Interviewer: The target is bacteriohemerythrin from Candidatus Magnetobacterium casensis: MVDIKWTDDLSVGVTSIDDQHKELIATINNLLKAIESKDAKDGVQKVVDFLRQYVETHFAMEETLMTRIKYPDDKFLEHEAQHTLFWEGFNELVEVFKKDHSSPAMINTIERALVQWFVDHICKTDKAIGVFLKRR

The starting nanobody, numbered sequentially, is: EVQLVESGGGLVQAGGSLGLSCSASGLIFSYYPMGWYRQAPGKQREFVARIIFGNIPLYADTVKGRFTISRDNAKNTVYLQMNSLKPEDTAVYYCSSRRTPDLEYWGQGTLVTVSS

This is the structural model for those sequences.
Amino acid sequence: MVDIKWTDDLSVGVTSIDDQHKELIATINNLLKAIESKDAKDGVQKVVDFLRQYVETHFAMEETLMTRIKYPDDKFLEHEAQHTLFWEGFNELVEVFKKDHSSPAMINTIERALVQWFVDHICKTDKAIGVFLKRR
Amino acid sequence: EVQLVESGGGLVQAGGSLGLSCSASGLIFSYYPMGWYRQAPGKQREFVARIIFGNIPLYADTVKGRFTISRDNAKNTVYLQMNSLKPEDTAVYYCSSRRTPDLEYWGQGTLVTVSS
């Protein structure tokens, strides 16, 4: 089992965003543990709902920040597209879990996909916001 | 601008195998969804396979177990390996990608003909 761990490499240079990223990482790790547990579908659904709420709040805060700081339009649109595509993929992933949640190969694929998506998004796309702010 | 170019189509006997590829340009991030659809003569275009989160394959029930979708991020290319082909798989196969919720890009298509 692989947990996402906070490291200073994940910092985007904005304390409030970094704090939300730490909470998001903890929530993702809890989802991954619930998927492996197989104790109850209702428990997994509660973690899915919790993760959805945190991600919605976090994405909304990032989009509000980008508007307030007048982040370049093409980068803003690309960032928003990543958020929307996350939701589409996440919803499809939940449906795959409901159909075949006991496969070790599926669990490993889910872990890699979620970890990779959030690490890439934080390190590349969210971090670009911090870089833009420093150059202002 | 996103451009998608399919290749690998052709004529193959039933029970045979064929690999399709789709080269993408204009995509900046490797985890944008990419997929394959097909359209037989006189039919609606139908879903075949899609990669989500950059790595998780999804398949239509009609191809599950016979087709494998994969990607090579370094080449910006998505593949569809088709095994155990049936005459019903005869169609023009289209590569697709979504960069925004409202905008889906399509390639020109590549013809696959499976003879009985």

Designer: Every structure and outcome here is computed, not measured.

Interviewer: Which way does binding move with F53Y/R99G in the nanobody?

Designer: Downward, in the prediction. The replacements add a hydroxyl in CDR2 and remove a positive charge from CDR3. Neither the start nor this candidate docks convincingly, so contacts cannot explain the drop. The start remains the parent, the best design so far.

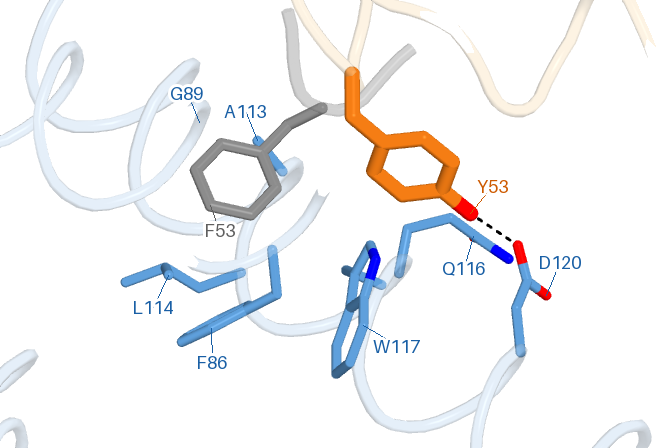
F53Y near target F86, G89 and W117, with the old side chain gray, the new one orange and target residues blue. Here and below, any dashes link polar atoms that lie close in one sampled model; the text follows the consensus of the predictions, so the two can differ.

Interviewer: Does Y31L/G54N hold onto the target as well as the parent?

Designer: Yes, and it is predicted to hold far better. A defined binding mode appears. In CDR1, L31 lies against target Q82, W117, D120 and H121, and its backbone hydrogen-bonds to W117. N54 in CDR2 only grazes target Q116, W117 and D120. Leucine may suit that partly aromatic patch, though either replacement could be responsible. This becomes the parent.

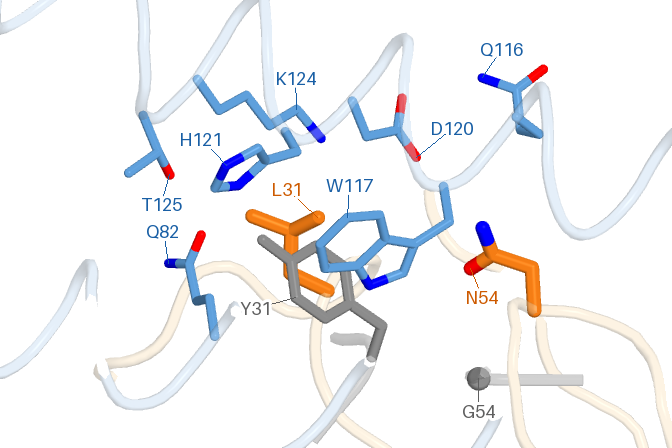
Y31L/G54N beside target Q82, Q116, W117, D120 and H121.

Interviewer: Is L31Y/P33L/P57T worth synthesizing for tighter binding?

Designer: Likely so, as predicted binding improves. The nanobody shifts, and the restored Y31 rests on target A81. Where P33 had no lasting contact, L33 in CDR1 meets target L85, E88 and G89. Position 57 in CDR2 stays off the interface.

Binder I28, S30 and Y32 give up contacts with target K124 or E78, while R50, F53 and L58 gain target E92, L85 and V96, respectively. Better nonpolar coverage of the helical surface may explain the gain, but no single replacement can be credited. All three carry forward into the new parent.

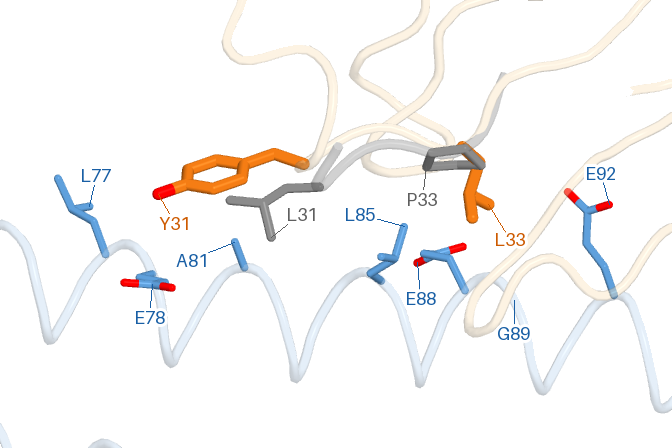
L31Y/P33L near target A81, L85, E88 and G89, with the old binder laid onto the new pose.

Interviewer: Which way does affinity move with Y31P/L33M/R50E?

Designer: Sharply downward in the model, which no longer places the binder reliably. The parent's R50, in CDR2, forms a salt bridge with target E92, so glutamate there would bring like charges together. Proline and methionine could also disturb the CDR1 contacts with target A81 and L85. The parent stays.

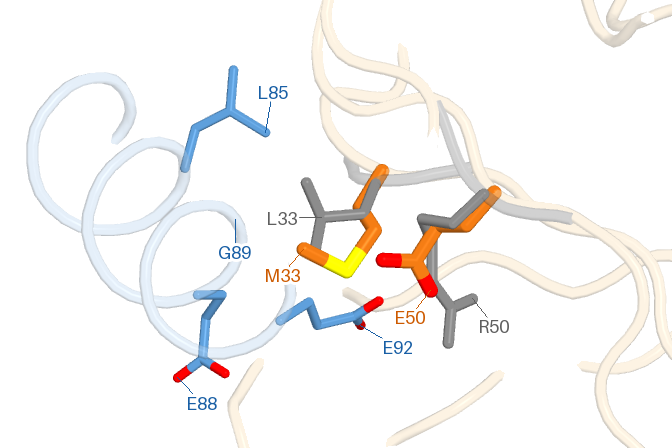
L33M/R50E laid onto the parent's pose, near target L85, E88 and E92.

Interviewer: Is L58F/R98Y a poorer binder than the parent?

Designer: Yes, predicted to be much poorer, with no settled docking. In the parent, L58 in CDR2 nestles against target E92, L93 and V96, and R98 in CDR3 forms salt bridges with target E88 and E92. Tyrosine cannot supply that charge, and phenylalanine may fit leucine's spot badly.

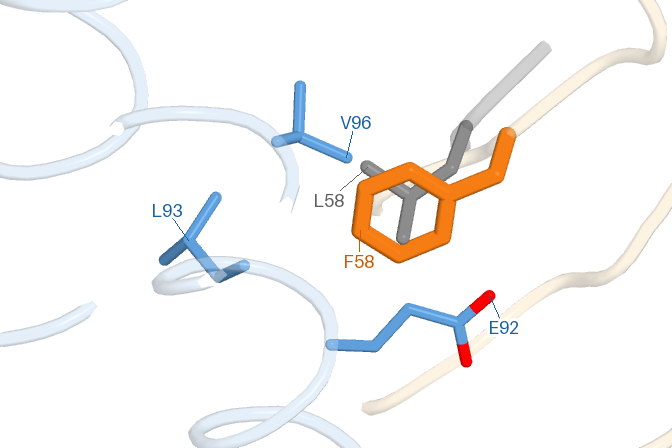
L58F beside target E92, L93 and V96.

Interviewer: Where does binding go with Y31T/N55D/T57P?

Designer: Down, by prediction. T31 touches target A81 just as Y31 does, and CDR2 positions 55 and 57 make no consistent contact before or after. The contacts leave this loss unexplained.

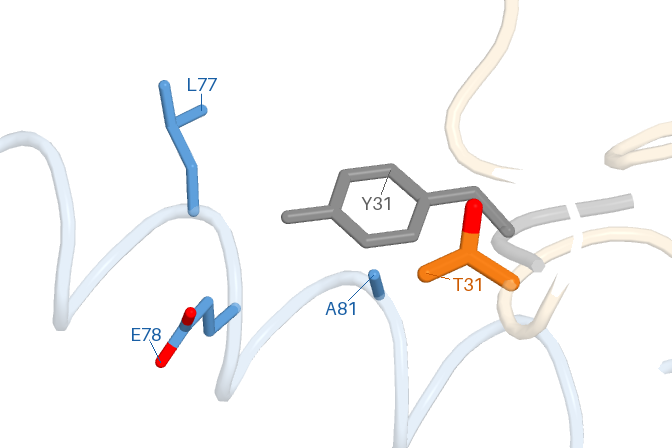
Y31T near target L77, E78 and A81.

Interviewer: Does I56L/R99H/T100I keep the parent's grip?

Designer: No, the modelled grip is far weaker, and its position is uncertain. The parent sets I56 of CDR2 against target A113. In CDR3, R99 leans on target A81 and T100 brushes T84 and E88. Altered branching at 56 or reduced positive charge at 99 might matter, but the effects cannot be separated.

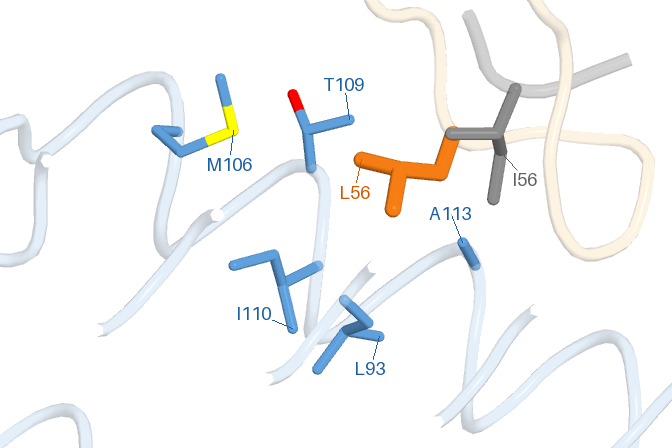
I56L near target T109, I110 and A113.

Interviewer: Would F53Y/L58E be worth making?

Designer: No, it is expected to bind far worse, and no dependable arrangement emerges. The parent's F53 sits among target L85, F86, G89, F90, A113 and W117, a largely hydrophobic pocket where a hydroxyl may be costly. Glutamate at 58 would also put charge against target L93 and V96, next to the acidic E92.

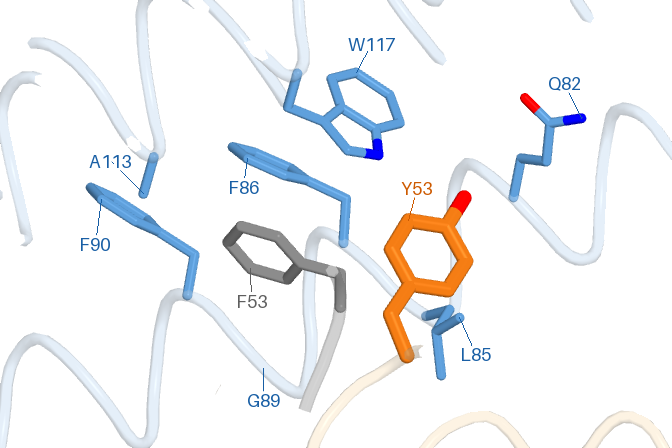
F53Y laid onto the parent's pose, among target F86, G89, F90 and W117.

Interviewer: What happens to affinity with L33F/L58V/T100L?

Designer: Predicted affinity falls steeply, and the docking becomes unclear. Phenylalanine may crowd the spot L33 fills over target L85, E88 and G89, while valine may fall short of target L93 and V96. Position 100 grows bulkier too. Both former leucine sites remain hydrophobic, which suggests shape matters as well.

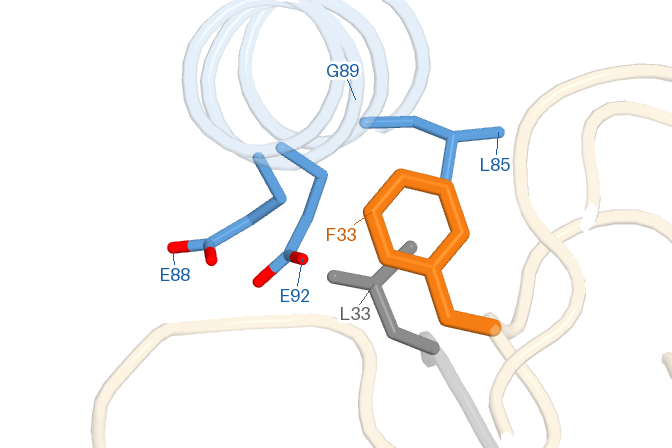
L33F beside target L85, E88 and G89.

Interviewer: Is R50K/I52L/F53Y weaker than the parent?

Designer: Yes, it is predicted to be weaker, though it still docks. K50 keeps the salt bridge to target E92. In CDR2, L52 retains I52's contact with target G89 and adds E92 and L93. Y53 hydrogen-bonds to the backbone of target A113 but loses F90, and binder L58 loses target E92. The new contacts apparently fail to repay the disturbed fit.

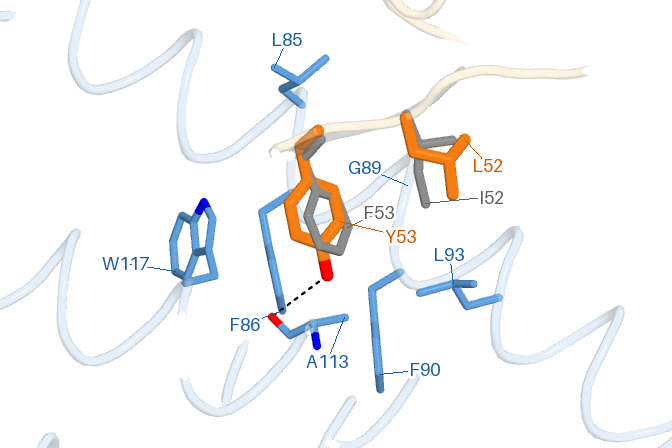
F53Y/I52L near target G89, F90, L93 and A113.

Interviewer: Which way does L58F/R98S/T100D move binding?

Designer: Far downward in the prediction, leaving no trustworthy placement. Serine cannot make R98's salt bridges, and aspartate at 100 could repel target E88. As with L58F/R98Y, phenylalanine at 58 accompanies the loss of R98, so their effects remain entangled.

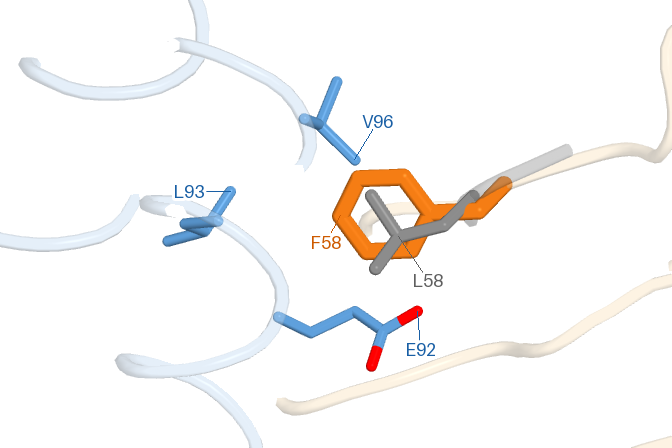
L58F near target E92, L93 and V96.

Interviewer: Does R50Y/F53M hold on as well?

Designer: No, it is predicted to hold far less well, without a clear binding mode. Tyrosine removes the charge that pairs with target E92. Methionine is hydrophobic, but lacks the flat, rigid ring that F53 lays over target G89.

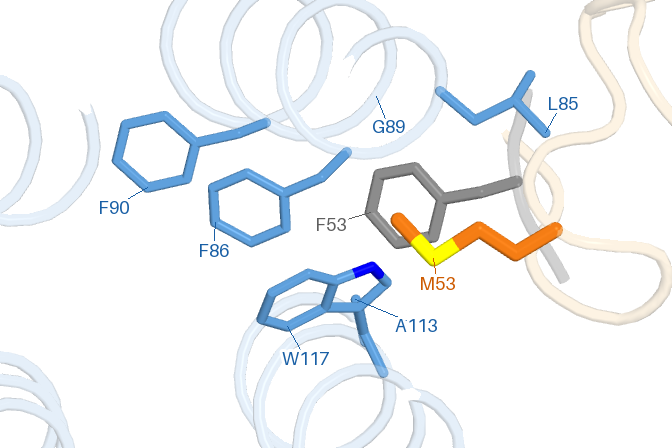
F53M among target L85, F86, G89 and W117.

Interviewer: Is F53D/N54L worth synthesizing?

Designer: No, computed binding is far worse, and the model cannot settle the complex. Burying aspartate in F53's hydrophobic pocket would be expensive, making it the likelier cause. Still, the parent's N54 lightly touches target Q116 and W117, and replacing it may contribute.

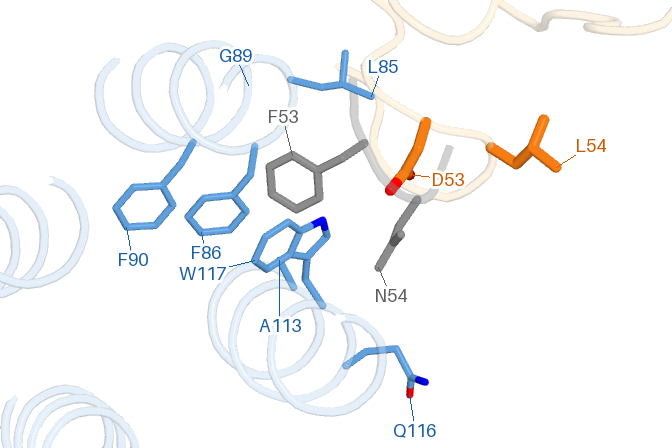
F53D/N54L laid onto the parent's pose, near target F86, F90, Q116 and W117.

Interviewer: Which direction does affinity take with I56Y/L58R/R99I?

Designer: Strongly downward, as modelled, with the placement again in doubt. Tyrosine may be too large against target A113, and arginine puts charge where leucine covers target L93 and V96. Isoleucine at 99 also changes the side chain facing target A81.

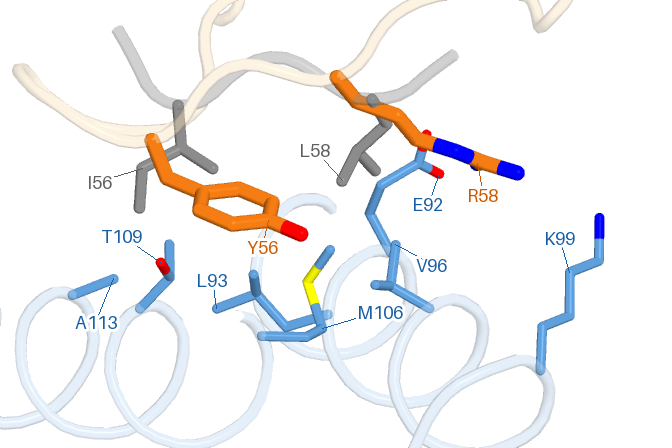
I56Y/L58R near target E92, L93, V96 and A113.

Interviewer: Is Y32N/F53W a poorer binder than the parent?

Designer: Yes, much poorer by prediction, although it stays docked. Position 32 in CDR1 skims target L85 either way. W53 keeps target F86, G89 and W117 and hydrogen-bonds to the A113 backbone, but loses its snug fit against L85, F90 and A113. Binder Y31, I52 and I56 gain target E78, L93 and R112, respectively. The larger ring probably seats less well, though Y32N may share the blame.

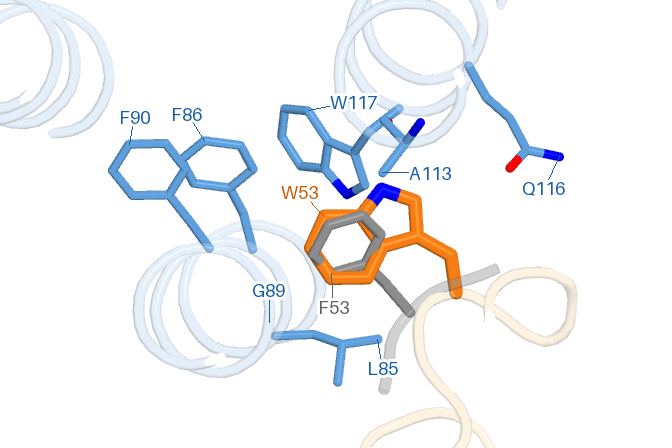
F53W among target L85, F86, F90, A113 and W117.

Interviewer: Which design is best overall?

Designer: The L31Y/P33L/P57T candidate, which differs from the start by P33L/G54N/P57T: EVQLVESGGGLVQAGGSLGLSCSASGLIFSYYLMGWYRQAPGKQREFVARIIFNNITLYADTVKGRFTISRDNAKNTVYLQMNSLKPEDTAVYYCSSRRTPDLEYWGQGTLVTVSS

It is predicted to bind far better than the start, with moderate confidence in the interface.

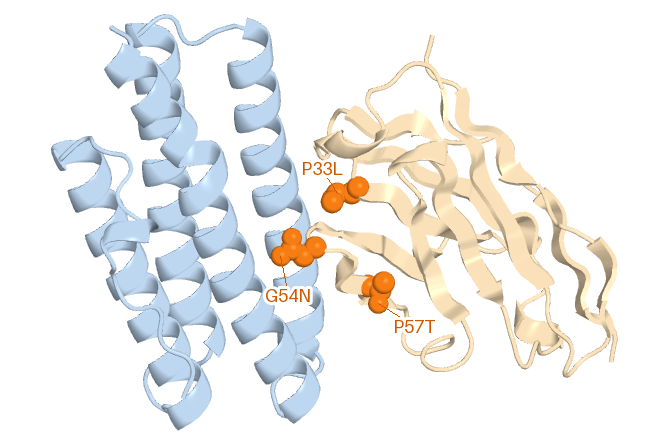
The final complex, with the target pale blue, the binder pale orange and side chains that differ from the start as orange spheres.

Interviewer: What does this target want from a binder?

Designer: The predictions favor close-fitting hydrophobic side chains on its helical face. Binder F53 fills the pocket around target F86, G89, F90 and W117. Around it, L33 covers target L85, I52 meets G89, I56 meets A113, and L58 covers L93 and V96. Positive charge at binder R50 and R98 complements target E92 and E88. At the edge, binder Y31 and R99 touch target A81, and P101 touches E88.

Because replacements came in groups, individual rules are inferences. The predictions lean against acidic residues facing those glutamates, losing either salt-bridging arginine, charge at 53 or 58, and resizing the leucines. At 53 they favor phenylalanine, even over rings that offer an extra hydrogen bond.